# A Nanobody Meets a DUF7768 Domain, One Question at a Time

The target is a DUF7768 domain-containing protein from an Actinomycetota bacterium.

Target sequence: MKRVYVAGPYSADNVLDVLNNIRDGQRAGLEVLLAGFAPFVPWLDFHFQLMLRDGEKLSVQDYYDYSMAWLEASDAVYVYRLRSDSKGVRVEIERALELAIPVYYSFSDLVEWEK

Starting nanobody, the first baseline, numbered sequentially along the chain: QVKLEESGGGLVQAGGSLRLSCAASGRIDDNYAMGWFRQTPGKERELVAAIEWKDGTTHYADSVKGRFTISRDNAKSTVYLQMNSLKPEDTAVYYCAALHKKIVIFYWGPGTQVTVSS

A model of the two together, with the target as the first chain:
């Protein structure tokens, strides 16, 4: 089962757009799973904050580091959406290129890659 | 890191009112929105109301529009949810949340039960 890192918009200027980005990212991850890939879906990690006990911390950098480790272990990166202000996604694309991990910008190209 | 504490839940008759409060222990700046989600058993948490810290812009779920009002005390890093004309369908655990919009981290309160009897 090929491992696919799912990339797309995360932050936004208002709460509704942030919630939409999370929903759209989770939907994109589900489509990758239904296509028979093993997706890594960054928009599913918010539960970690709910499980913290007193004295435990997770920083922004901890989230970036663990997500990057999954990207580096992936067989491909799928960018389901890329905007001019998607700085985090561009960093992920650059790292994938450094490691010669293929980057797909359309779902059809991702599916054809496996075949 | 932000810690949140809710208060104000309880049992109320249909048509009644309750006011929820949520105080944040960390600094809340213009990158945050704060608000309330609610959850019933077996369902996902749903947004009820939110307020943008930058400019005070408010958002409401359609099911509560006109009945609930979110407000804030900026100096106390506190949000309030005034819940009027309560219905049995409003029965849920209400969770205060703070969302940092740039890094997309949610901070959650422990939740407070609201029960509306008919």
């Amino acid at each position: 089962m090929k491992r696919v890192y799912v990339a797309g918009p995360y932050s936004a200027d208002n709460v509704l757009d942030v919630l939409n980005n999370i929903r759209d990212g989770q939907r994109a991850g589900l489509e990758v799973l239904l296509a028979g890939f093993a997706p890594f879906v960054p928009w599913l990690d918010f539960h970690f904050q709910l499980m913290l006990r007193d004295g435990e911390k997770l920083s922004v950098q901890d989230y970036y580091d663990y997500s990057m480790a999954w990207l580096e272990a992936s067989d491909a990166v799928y960018v389901y959406r890329l905007r001019s202000d998607s700085k985090g996604v561009r960093v992920e694309i650059e790292r994938a290129l450094e490691l010669a991990i293929p980057v797909y910008y359309s779902f059809s190209d991702l599916v054809e890659w496996e075949k | 890191q932000v810690k949140l504490e809710e208060s104000g839940g309880g049992l109320v008759q249909a048509g009644g009112s309750l006011r929820l409060s949520c105080a944040a222990s960390g600094r809340i700046d213009d990158n945050y929105a704060m608000g309330w989600f609610r959850q019933t058993p077996g369902k996902e948490r749903e947004l009820v109301a939110a307020i943008e810290w930058k400019d005070g812009t408010t958002h409401y779920a359609d099911s509560v529009k006109g009945r609930f009002t979110i407000s804030r005390d900026n100096a106390k890093s506190t949000v309030y949810l005034q819940m009027n004309s309560l219905k049995p369908e409003d029965t849920a655990v209400y969770y205060c949340a703070a969302l940092h919009k740039k890094i997309v981290i949610f901070y959650w309160g422990p939740g407070t039960q609201v029960t509306v009897s008919s």

Every structure here, and every gain, loss or neutral result, is a computed estimate, not a laboratory measurement.

## Histidine 59 and the CDR3 loop

Trial 1. What happens when the binder takes three edits together: histidine 59 to arginine in CDR2, and lysine 101 to leucine and isoleucine 105 to arginine in CDR3?

Prediction: the trio is computed to be unfavorable, and the baseline stays. In the baseline, His59 rests against the target's Val15 and Leu16, Lys101 hydrogen-bonds to Ala12 and Asp13, and Ile105 covers Gln49 and Val60. The edited complex cannot be modelled reliably, so its new contacts are unknown. A likely factor is arginine's charge where Ile105 made nonpolar contact.

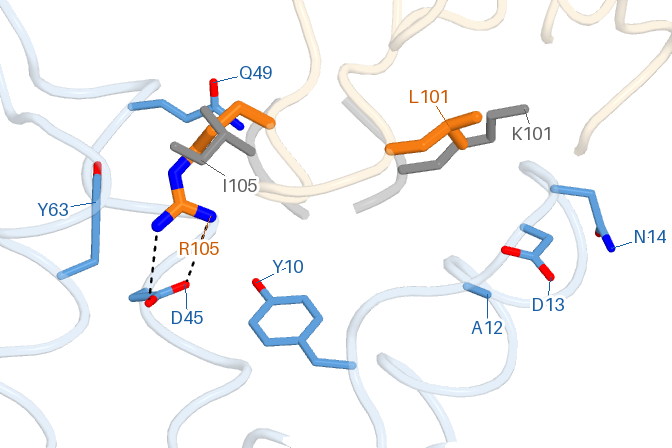
Lysine 101 to leucine and isoleucine 105 to arginine, with old side chains gray, new ones orange and target residues, including Ala12, Asp13 and Gln49, blue. These views use one predicted model apiece and draw its polar contacts as dashes; the description keeps to bonds found in a majority of the models.

Trial 2. Suppose Lys101 is left alone. How does the binder fare with glutamate 52 to aspartate and histidine 59 to arginine in CDR2, plus isoleucine 105 to arginine in CDR3?

Prediction: this version underperforms in silico, and the baseline is unchanged. Glu52 had packed on the target's Asn14 and Val15, its side chain bonding to Val15's backbone; His59 and Ile105 had the contacts already described. No trustworthy arrangement emerges for the replacements. Charge at 105 again seems a plausible problem, though the three edits cannot be separated.

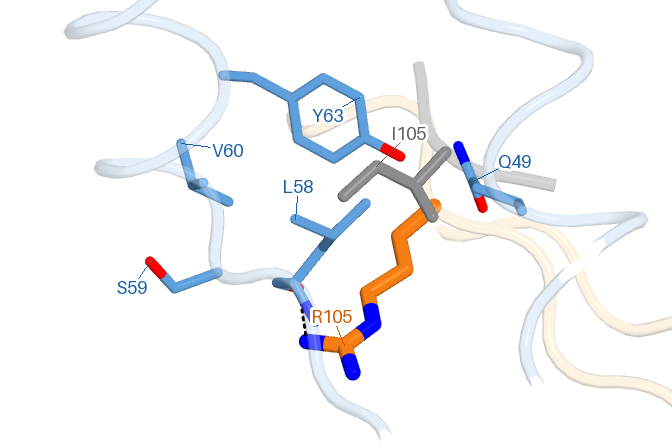
Isoleucine 105 to arginine, drawn with target residues Gln49, Leu58, Ser59, Val60 and Tyr63.

Trial 3. Would a different set of CDR3 edits do better: isoleucine 105 to lysine, phenylalanine 106 to methionine and tyrosine 107 to phenylalanine?

Prediction: the predicted effect is negative, so the same baseline continues. Ile105 had covered Gln49 and Val60, Phe106 had packed on the target's Leu19 and Ile22, and Tyr107 had only grazed Gln49. The model leaves the new contacts unsettled. Lysine, like arginine, brings a charge to position 105, which may cost nonpolar packing.

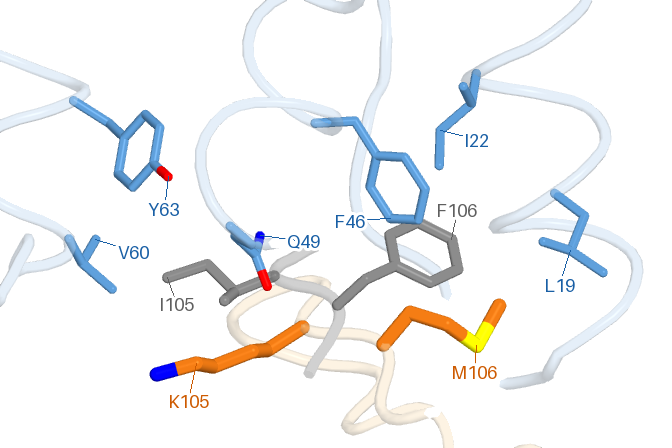
Phenylalanine 106 to methionine and isoleucine 105 to lysine, near target residues Leu19, Ile22, Gln49 and Val60.

## CDR3 from position 101 to position 106

Trial 4. What if the CDR3 edits are all nonpolar: lysine 101 to leucine, isoleucine 105 to phenylalanine and phenylalanine 106 to leucine?

Prediction: the trio is expected to be a much stronger binder, and it becomes the baseline. The binder shifts on the target. Leu101 keeps the backbone bond to Ala12 and packs on Asn14 and Val15; Phe105 reaches Ser59, Val60 and Tyr63; Leu106 packs on Phe46 and Gln49, with its backbone bonding to Gln49. Framework residues Phe37, Glu44 and Arg45 gain contacts at Leu50 and Met51, while the salt bridge from Lys3 to Asp54 is lost. Broader nonpolar contact may explain the gain, but the edits share the credit.

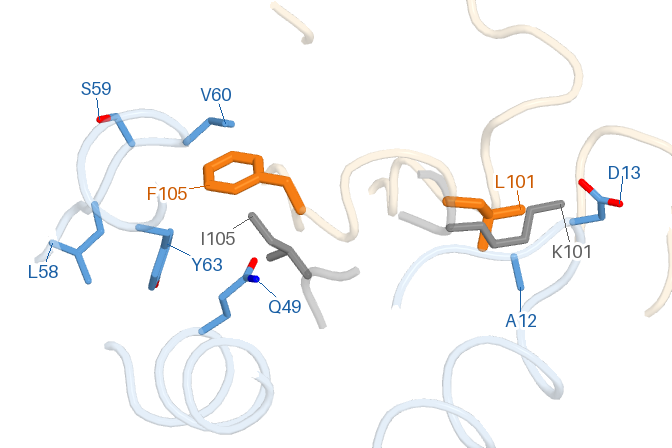
Lysine 101 to leucine and isoleucine 105 to phenylalanine, with target residues Ala12, Asp13, Ser59, Val60 and Tyr63.

Trial 5. Can this baseline accept tyrosine 32 to leucine in CDR1, with valine 104 to leucine and phenylalanine 105 to isoleucine in CDR3?

Prediction: the combination is predicted to be severely damaging and is set aside. Tyr32 had no steady target contact. Val104 packed on the target's Tyr10, Ser11, Val18 and Phe46, its backbone bonding to Gln49, while Phe105 covered Ser59, Val60 and Tyr63. The edited interface is not resolved. Losing the aromatic ring at 105 may contribute.

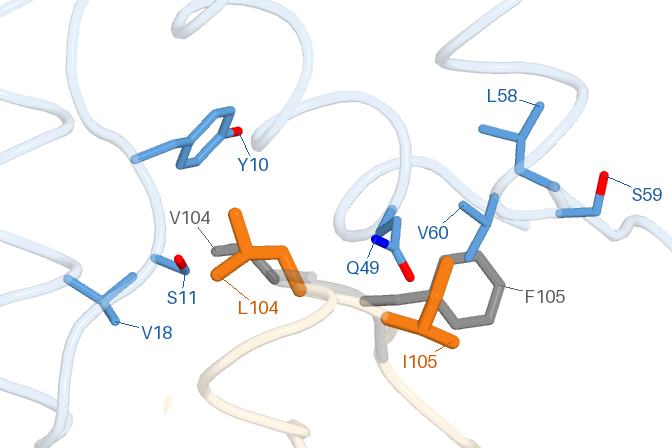
Valine 104 to leucine and phenylalanine 105 to isoleucine, beside target residues Tyr10, Val18, Gln49 and Val60.

Trial 6. How about valine 104 to alanine, phenylalanine 105 to tyrosine and leucine 106 to glutamine, all in CDR3?

Prediction: this design is expected to be a far weaker binder, leaving the baseline in place. At stake are Val104's contacts with Tyr10, Ser11, Val18 and Phe46, Phe105's with Ser59, Val60 and Tyr63, and Leu106's with Phe46 and Gln49. What replaces them is uncertain. One inference is that smaller alanine and polar glutamine supply less nonpolar packing.

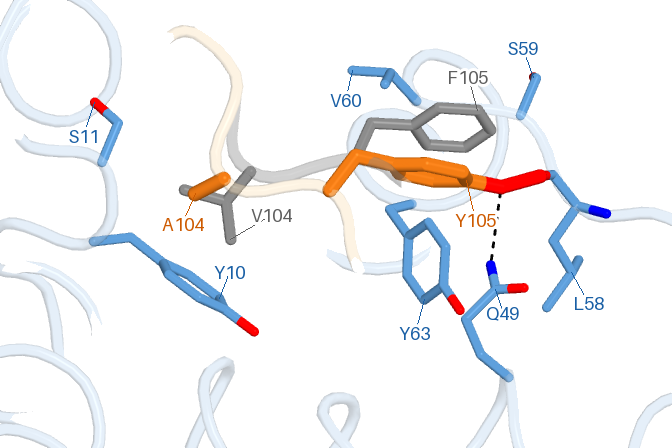
Phenylalanine 105 to tyrosine and valine 104 to alanine, with target residues Tyr10, Gln49, Leu58 and Val60.

Trial 7. Could new polar groups help, through histidine 100 to asparagine, valine 104 to proline and phenylalanine 105 to arginine in CDR3?

Prediction: far from it; the set is computed to be strongly unfavorable, and the baseline holds. Here the new contacts are visible. Asn100's backbone bonds to Tyr10, and Arg105's side chain bonds to Gln49 and to Leu58's backbone. Yet Pro104 touches only Tyr10, and the packing of Phe105 on Ser59, Val60 and Tyr63 is gone. The binder also shifts, losing framework contacts at Leu50 and Met51. The added hydrogen bonds probably do not repay the lost nonpolar contact.

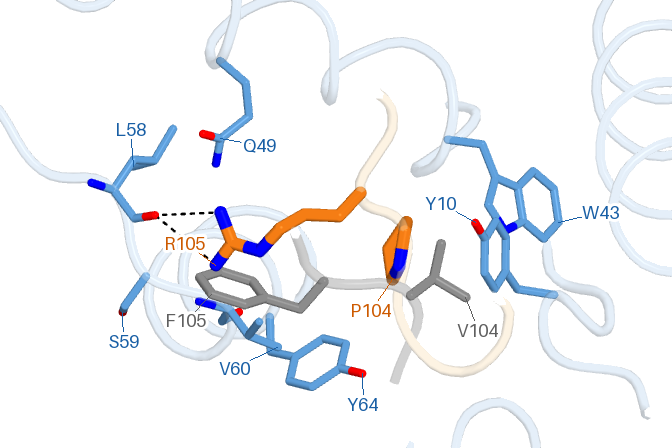
Valine 104 to proline and phenylalanine 105 to arginine, with target residues Tyr10, Gln49, Leu58 and Val60.

## CDR2 position 52 and the CDR3 contacts

Trial 8. What follows from aspartate 30 to serine in CDR1, glutamate 52 to aspartate in CDR2 and phenylalanine 105 to tyrosine in CDR3?

Prediction: the edits are predicted to be highly advantageous together, and this design is the new baseline. Residue 30 has no steady target contact before or after. Asp52 keeps its side-chain bond to Val15's backbone and its packing on Asn14, but no longer packs on Val15. Tyr105 retains Ser59, Val60 and Tyr63 while its side chain adds a bond to Leu58's backbone. That added polar contact is a reasonable explanation, though not an isolated one.

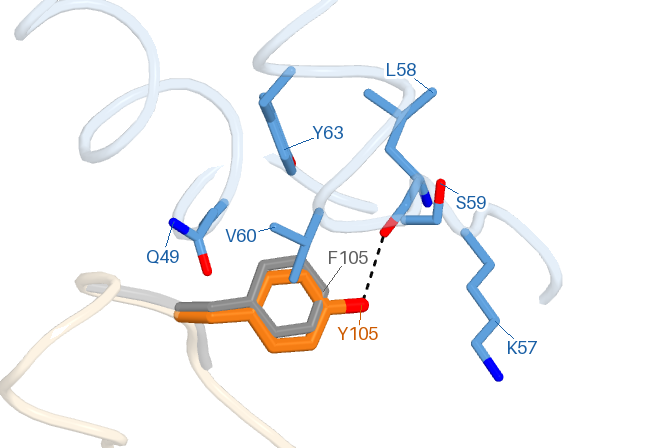
Phenylalanine 105 to tyrosine, with target residues Leu58, Ser59, Val60 and Tyr63.

Trial 9. Does the CDR3 loop have room for leucine 101 to asparagine, valine 104 to phenylalanine and tyrosine 105 to tryptophan?

Prediction: the trio underperforms in silico by a wide margin, and the baseline remains. Leu101 had packed on Asn14 and Val15, Val104 on the patch from Tyr10 to Phe46, and Tyr105 on Ser59, Val60 and Tyr63. The new placements are unclear. Polar asparagine may be a poorer partner for Val15 than leucine.

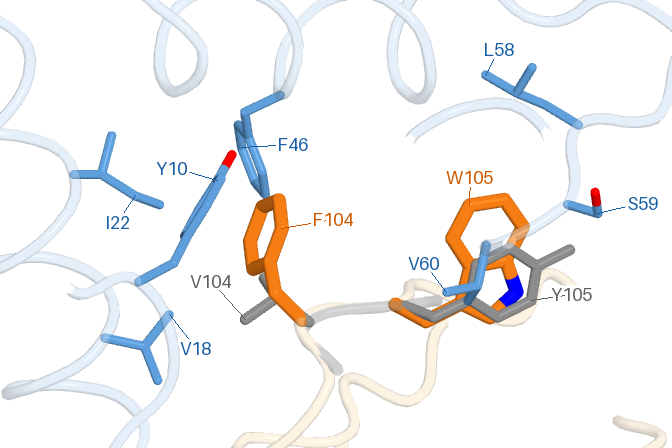
Tyrosine 105 to tryptophan and valine 104 to phenylalanine, near target residues Tyr10, Val18, Phe46 and Val60.

Trial 10. What is the result of trimming side chains, with aspartate 52 to threonine in CDR2 and lysine 102 to alanine and leucine 106 to serine in CDR3?

Prediction: a large negative effect is predicted, so nothing is carried forward. Asp52 bonded to Val15's backbone; Lys102 bonded to Ala12's backbone and formed a salt bridge with the target's Asp13; Leu106 packed on Phe46 and Gln49. The edited contacts cannot be read with confidence. Alanine cannot replace lysine's positive charge opposite Asp13, a likely part of the loss.

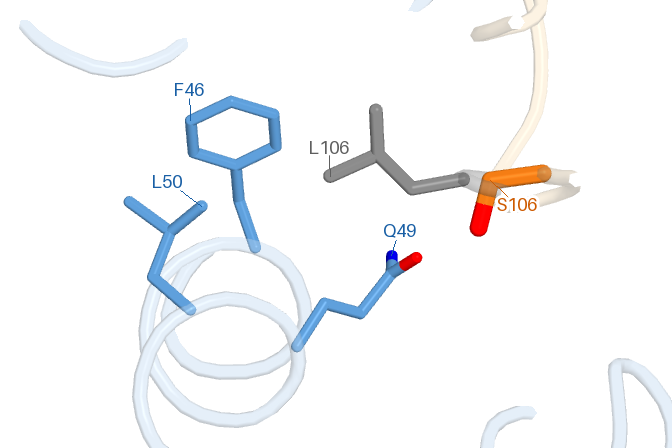
Leucine 106 to serine, laid onto the earlier design's pose, with target residues Phe46, Gln49 and Leu50.

Trial 11. Can CDR3 tolerate lysine 102 to histidine, valine 104 to phenylalanine and tyrosine 105 to serine?

Prediction: it is expected to be a much weaker binder this way, and the baseline survives. The edits replace Lys102's salt bridge to Asp13, Val104's packing around Tyr10 and Val18, and Tyr105's contacts with Leu58, Ser59, Val60 and Tyr63. Their successors remain unplaced. Serine is probably too small to recover tyrosine's packing.

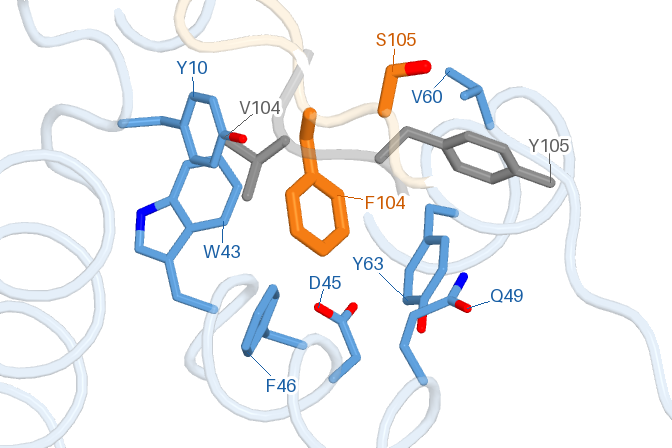
Valine 104 to phenylalanine and tyrosine 105 to serine, with target residues Tyr10, Phe46, Val60 and Tyr63.

Trial 12. Would larger side chains serve, with aspartate 52 to glutamate and lysine 54 to arginine in CDR2, and leucine 101 to tryptophan in CDR3?

Prediction: the group is computed to be very unfavorable; the baseline does not move. Asp52 bonded to Val15's backbone, Lys54 to Asp13's backbone, and Leu101 packed on Asn14 and Val15. No dependable new interface appears. Tryptophan's bulk at 101 may be hard to fit, but the companion edits leave that unproven.

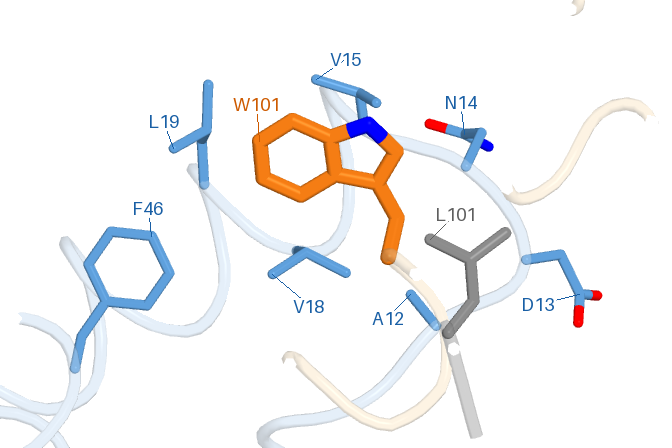
Leucine 101 to tryptophan, surrounded by target residues including Ala12, Asp13, Asn14 and Val15.

Trial 13. Do gentler-looking edits pass: aspartate 52 to asparagine in CDR2, with isoleucine 103 to threonine and leucine 106 to methionine in CDR3?

Prediction: they are predicted to be strongly damaging, and the baseline is kept. Asp52 had contacted Asn14 and Val15, Ile103 had only brushed Val60, and Leu106 had packed on Phe46 and Gln49. The replacement contacts are unresolved, and the old ones do not explain why such modest changes should cost so much.

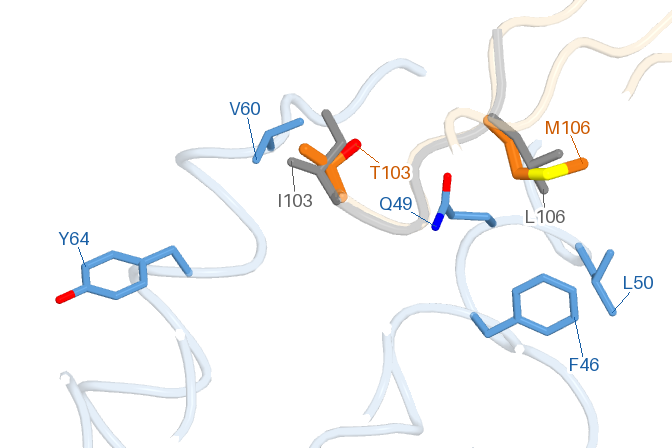
Leucine 106 to methionine and isoleucine 103 to threonine, with target residues Phe46, Gln49, Leu50 and Val60.

Trial 14. What becomes of the interface with aspartate 52 to alanine in CDR2 and leucine 99 to isoleucine and tyrosine 105 to proline in CDR3?

Prediction: the design falls far behind the baseline in silico and is dropped. Asp52's side-chain bond to Val15's backbone cannot be made by alanine. Leu99 had little contact with Val15, whereas Tyr105 covered Ser59, Val60 and Tyr63. The new fit is uncertain; proline's lack of an aromatic ring and hydroxyl is a plausible handicap.

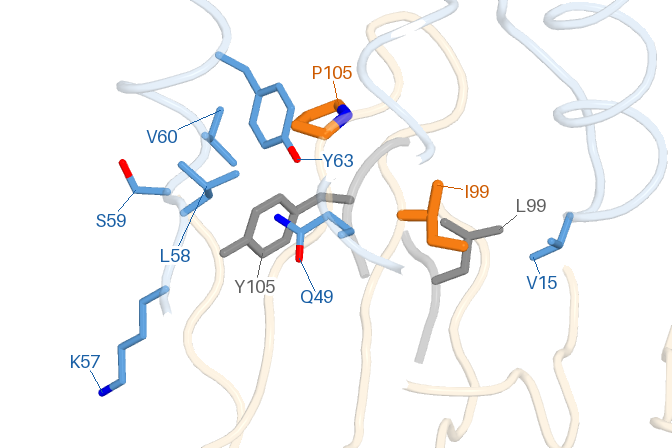
Tyrosine 105 to proline and leucine 99 to isoleucine, with target residues Val15, Leu58, Val60 and Tyr63.

Trial 15. Can aromatic residues sit side by side, given aspartate 52 to glutamate in CDR2 and tyrosine 105 to phenylalanine and leucine 106 to phenylalanine in CDR3?

Prediction: the predicted effect is heavily negative, and the baseline stands. Asp52 held Val15's backbone, Tyr105 held Leu58's backbone, and Leu106 packed on Phe46 and Gln49. The model does not settle the new contacts. Phenylalanine lacks the hydroxyl needed to replace tyrosine's side-chain hydrogen bond, which may account for part of the drop.

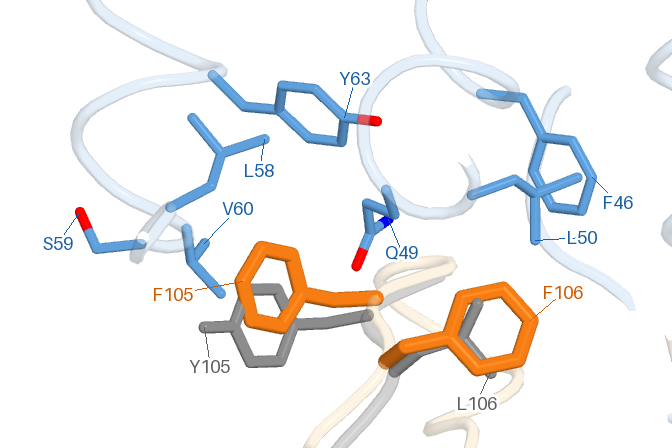
Tyrosine 105 to phenylalanine and leucine 106 to phenylalanine, with target residues Phe46, Gln49, Leu58 and Val60.

Trial 16. And if Tyr105 is spared, with aspartate 52 to glutamate in CDR2 and leucine 99 to aspartate and leucine 106 to isoleucine in CDR3?

Prediction: this binder is expected to be far weaker, so the baseline persists. Asp52 touched Asn14 and Val15, Leu99 met Val15 only lightly, and Leu106 packed on Phe46 and Gln49. The altered interface stays ambiguous. A negative charge at 99, close to nonpolar Val15, is one possible cause.

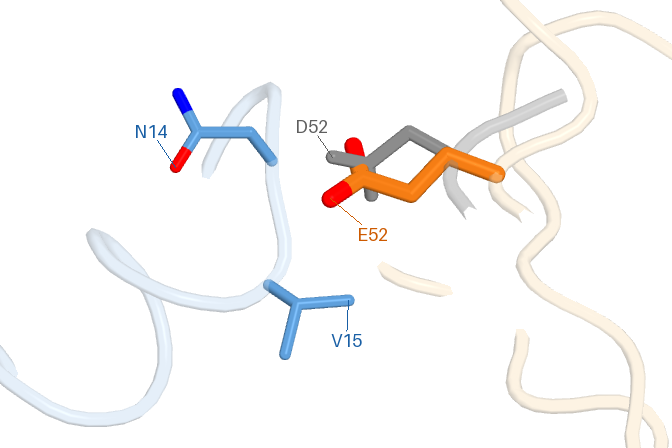
Aspartate 52 to glutamate, with target residues Asn14 and Val15.

## CDR3 positions 103 to 105 and their neighbors

Trial 17. What do isoleucine 103 to threonine, valine 104 to threonine and tyrosine 105 to phenylalanine do together in CDR3?

Prediction: they are computed to be markedly unfavorable, and the baseline is retained. This time the contacts can be followed. Thr103 still barely meets Val60. Thr104 keeps its backbone bond to Gln49 and its packing on Tyr10 and Ser11, but loses Val18 and Phe46. Phe105 packs on Leu58, Ser59, Val60 and Tyr63 without tyrosine's bond to Leu58's backbone. Less nonpolar contact at 104 and one fewer hydrogen bond at 105 fit the result.

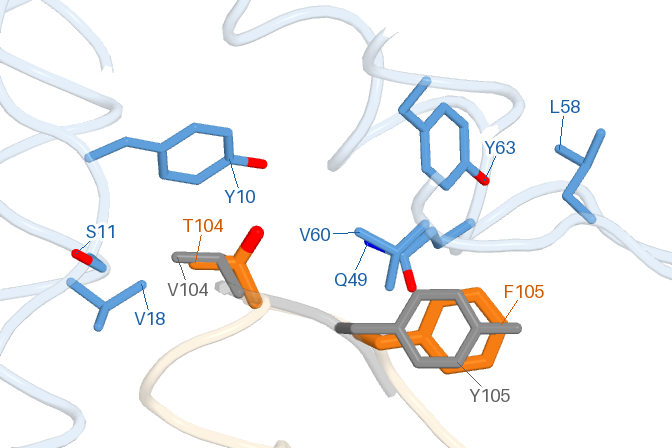
Valine 104 to threonine and tyrosine 105 to phenylalanine, with target residues Tyr10, Val18, Leu58 and Val60.

Trial 18. Can polar side chains take over, with aspartate 52 to asparagine in CDR2 and leucine 101 to asparagine and tyrosine 105 to aspartate in CDR3?

Prediction: the change is predicted to be deeply damaging; the baseline is untouched. The old contacts were Asp52 with Asn14 and Val15, Leu101 with the same pair, and Tyr105 with Leu58, Ser59, Val60 and Tyr63. The new ones cannot be assigned. Aspartate's charge is probably ill suited to the nonpolar surface tyrosine covered.

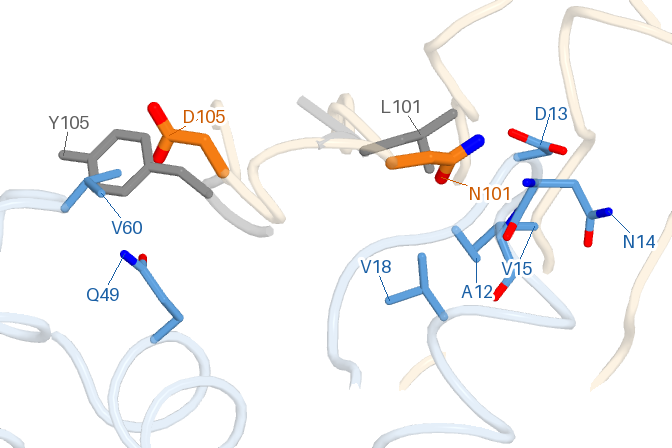
Leucine 101 to asparagine and tyrosine 105 to aspartate, with target residues Asn14, Val15, Val18 and Val60.

Trial 19. Is there space for histidine 59 to phenylalanine in CDR2, with isoleucine 103 to leucine and valine 104 to tryptophan in CDR3?

Prediction: the trio performs far worse than the baseline in silico and is not adopted. His59 had packed on Val15 and Leu16, Ile103 had scarcely reached Val60, and Val104 had filled the patch formed by Tyr10, Ser11, Val18 and Phe46. The new positions are unclear. Tryptophan, much larger than valine, may not fit there.

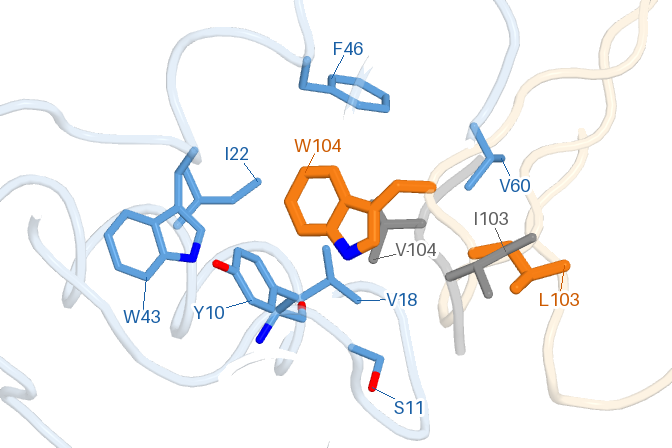
Valine 104 to tryptophan and isoleucine 103 to leucine, with target residues Tyr10, Val18, Phe46 and Val60.

The overall best is the design from trial 8, predicted to be far better than the starting nanobody.

Final design: QVKLEESGGGLVQAGGSLRLSCAASGRIDSNYAMGWFRQTPGKERELVAAIDWKDGTTHYADSVKGRFTISRDNAKSTVYLQMNSLKPEDTAVYYCAALHLKIVYLYWGPGTQVTVSS

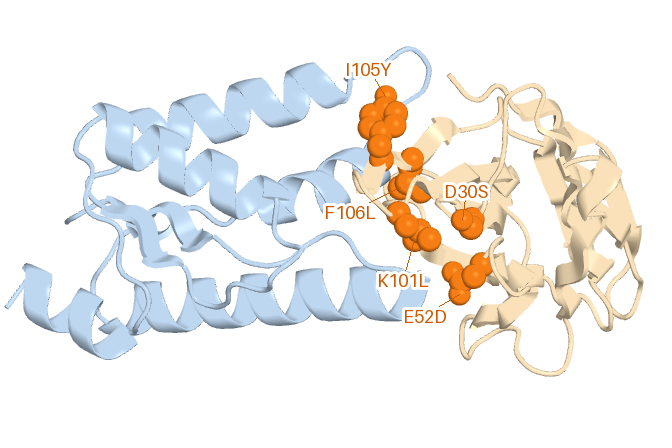
The whole final complex, with the target pale blue, the binder pale orange and the side chains that differ from the start shown as orange spheres.

## What this target wants from a binder

The predictions favor a CDR3 that carries most of the interface. Position 105 wants a large aromatic side chain against Ser59, Val60 and Tyr63, preferably tyrosine, whose side chain also bonds to Leu58's backbone. Phenylalanine served in an earlier baseline; tryptophan appeared only in a losing group. Charged residues, serine and proline at 105 are best avoided, since every set containing them did poorly.

At 104, the predictions favor compact, nonpolar valine beside Tyr10, Val18 and Phe46. Smaller, larger and more polar replacements all came in losing sets. At 106, leucine suits Phe46 and Gln49, and none of its tested substitutes was in a successful combination. At 101, leucine suits Asn14 and Val15, although it also appeared in a losing first trial, so it is not sufficient alone.

Position 102 favors a positive charge facing Asp13, making lysine the sensible choice. In CDR2, aspartate 52 can bond to Val15's backbone; glutamate made the same bond in an earlier baseline, so the preference between them is unsettled. Keeping His59 against Val15 and Leu16, and Lys54 near Asp13, is also prudent.

Because edits always came in threes, these are preferences of whole combinations, not proven effects of single residues. The safest reading is to preserve the nonpolar CDR3 packing, keep the polar contacts around it, and avoid putting charge where the target offers a nonpolar surface.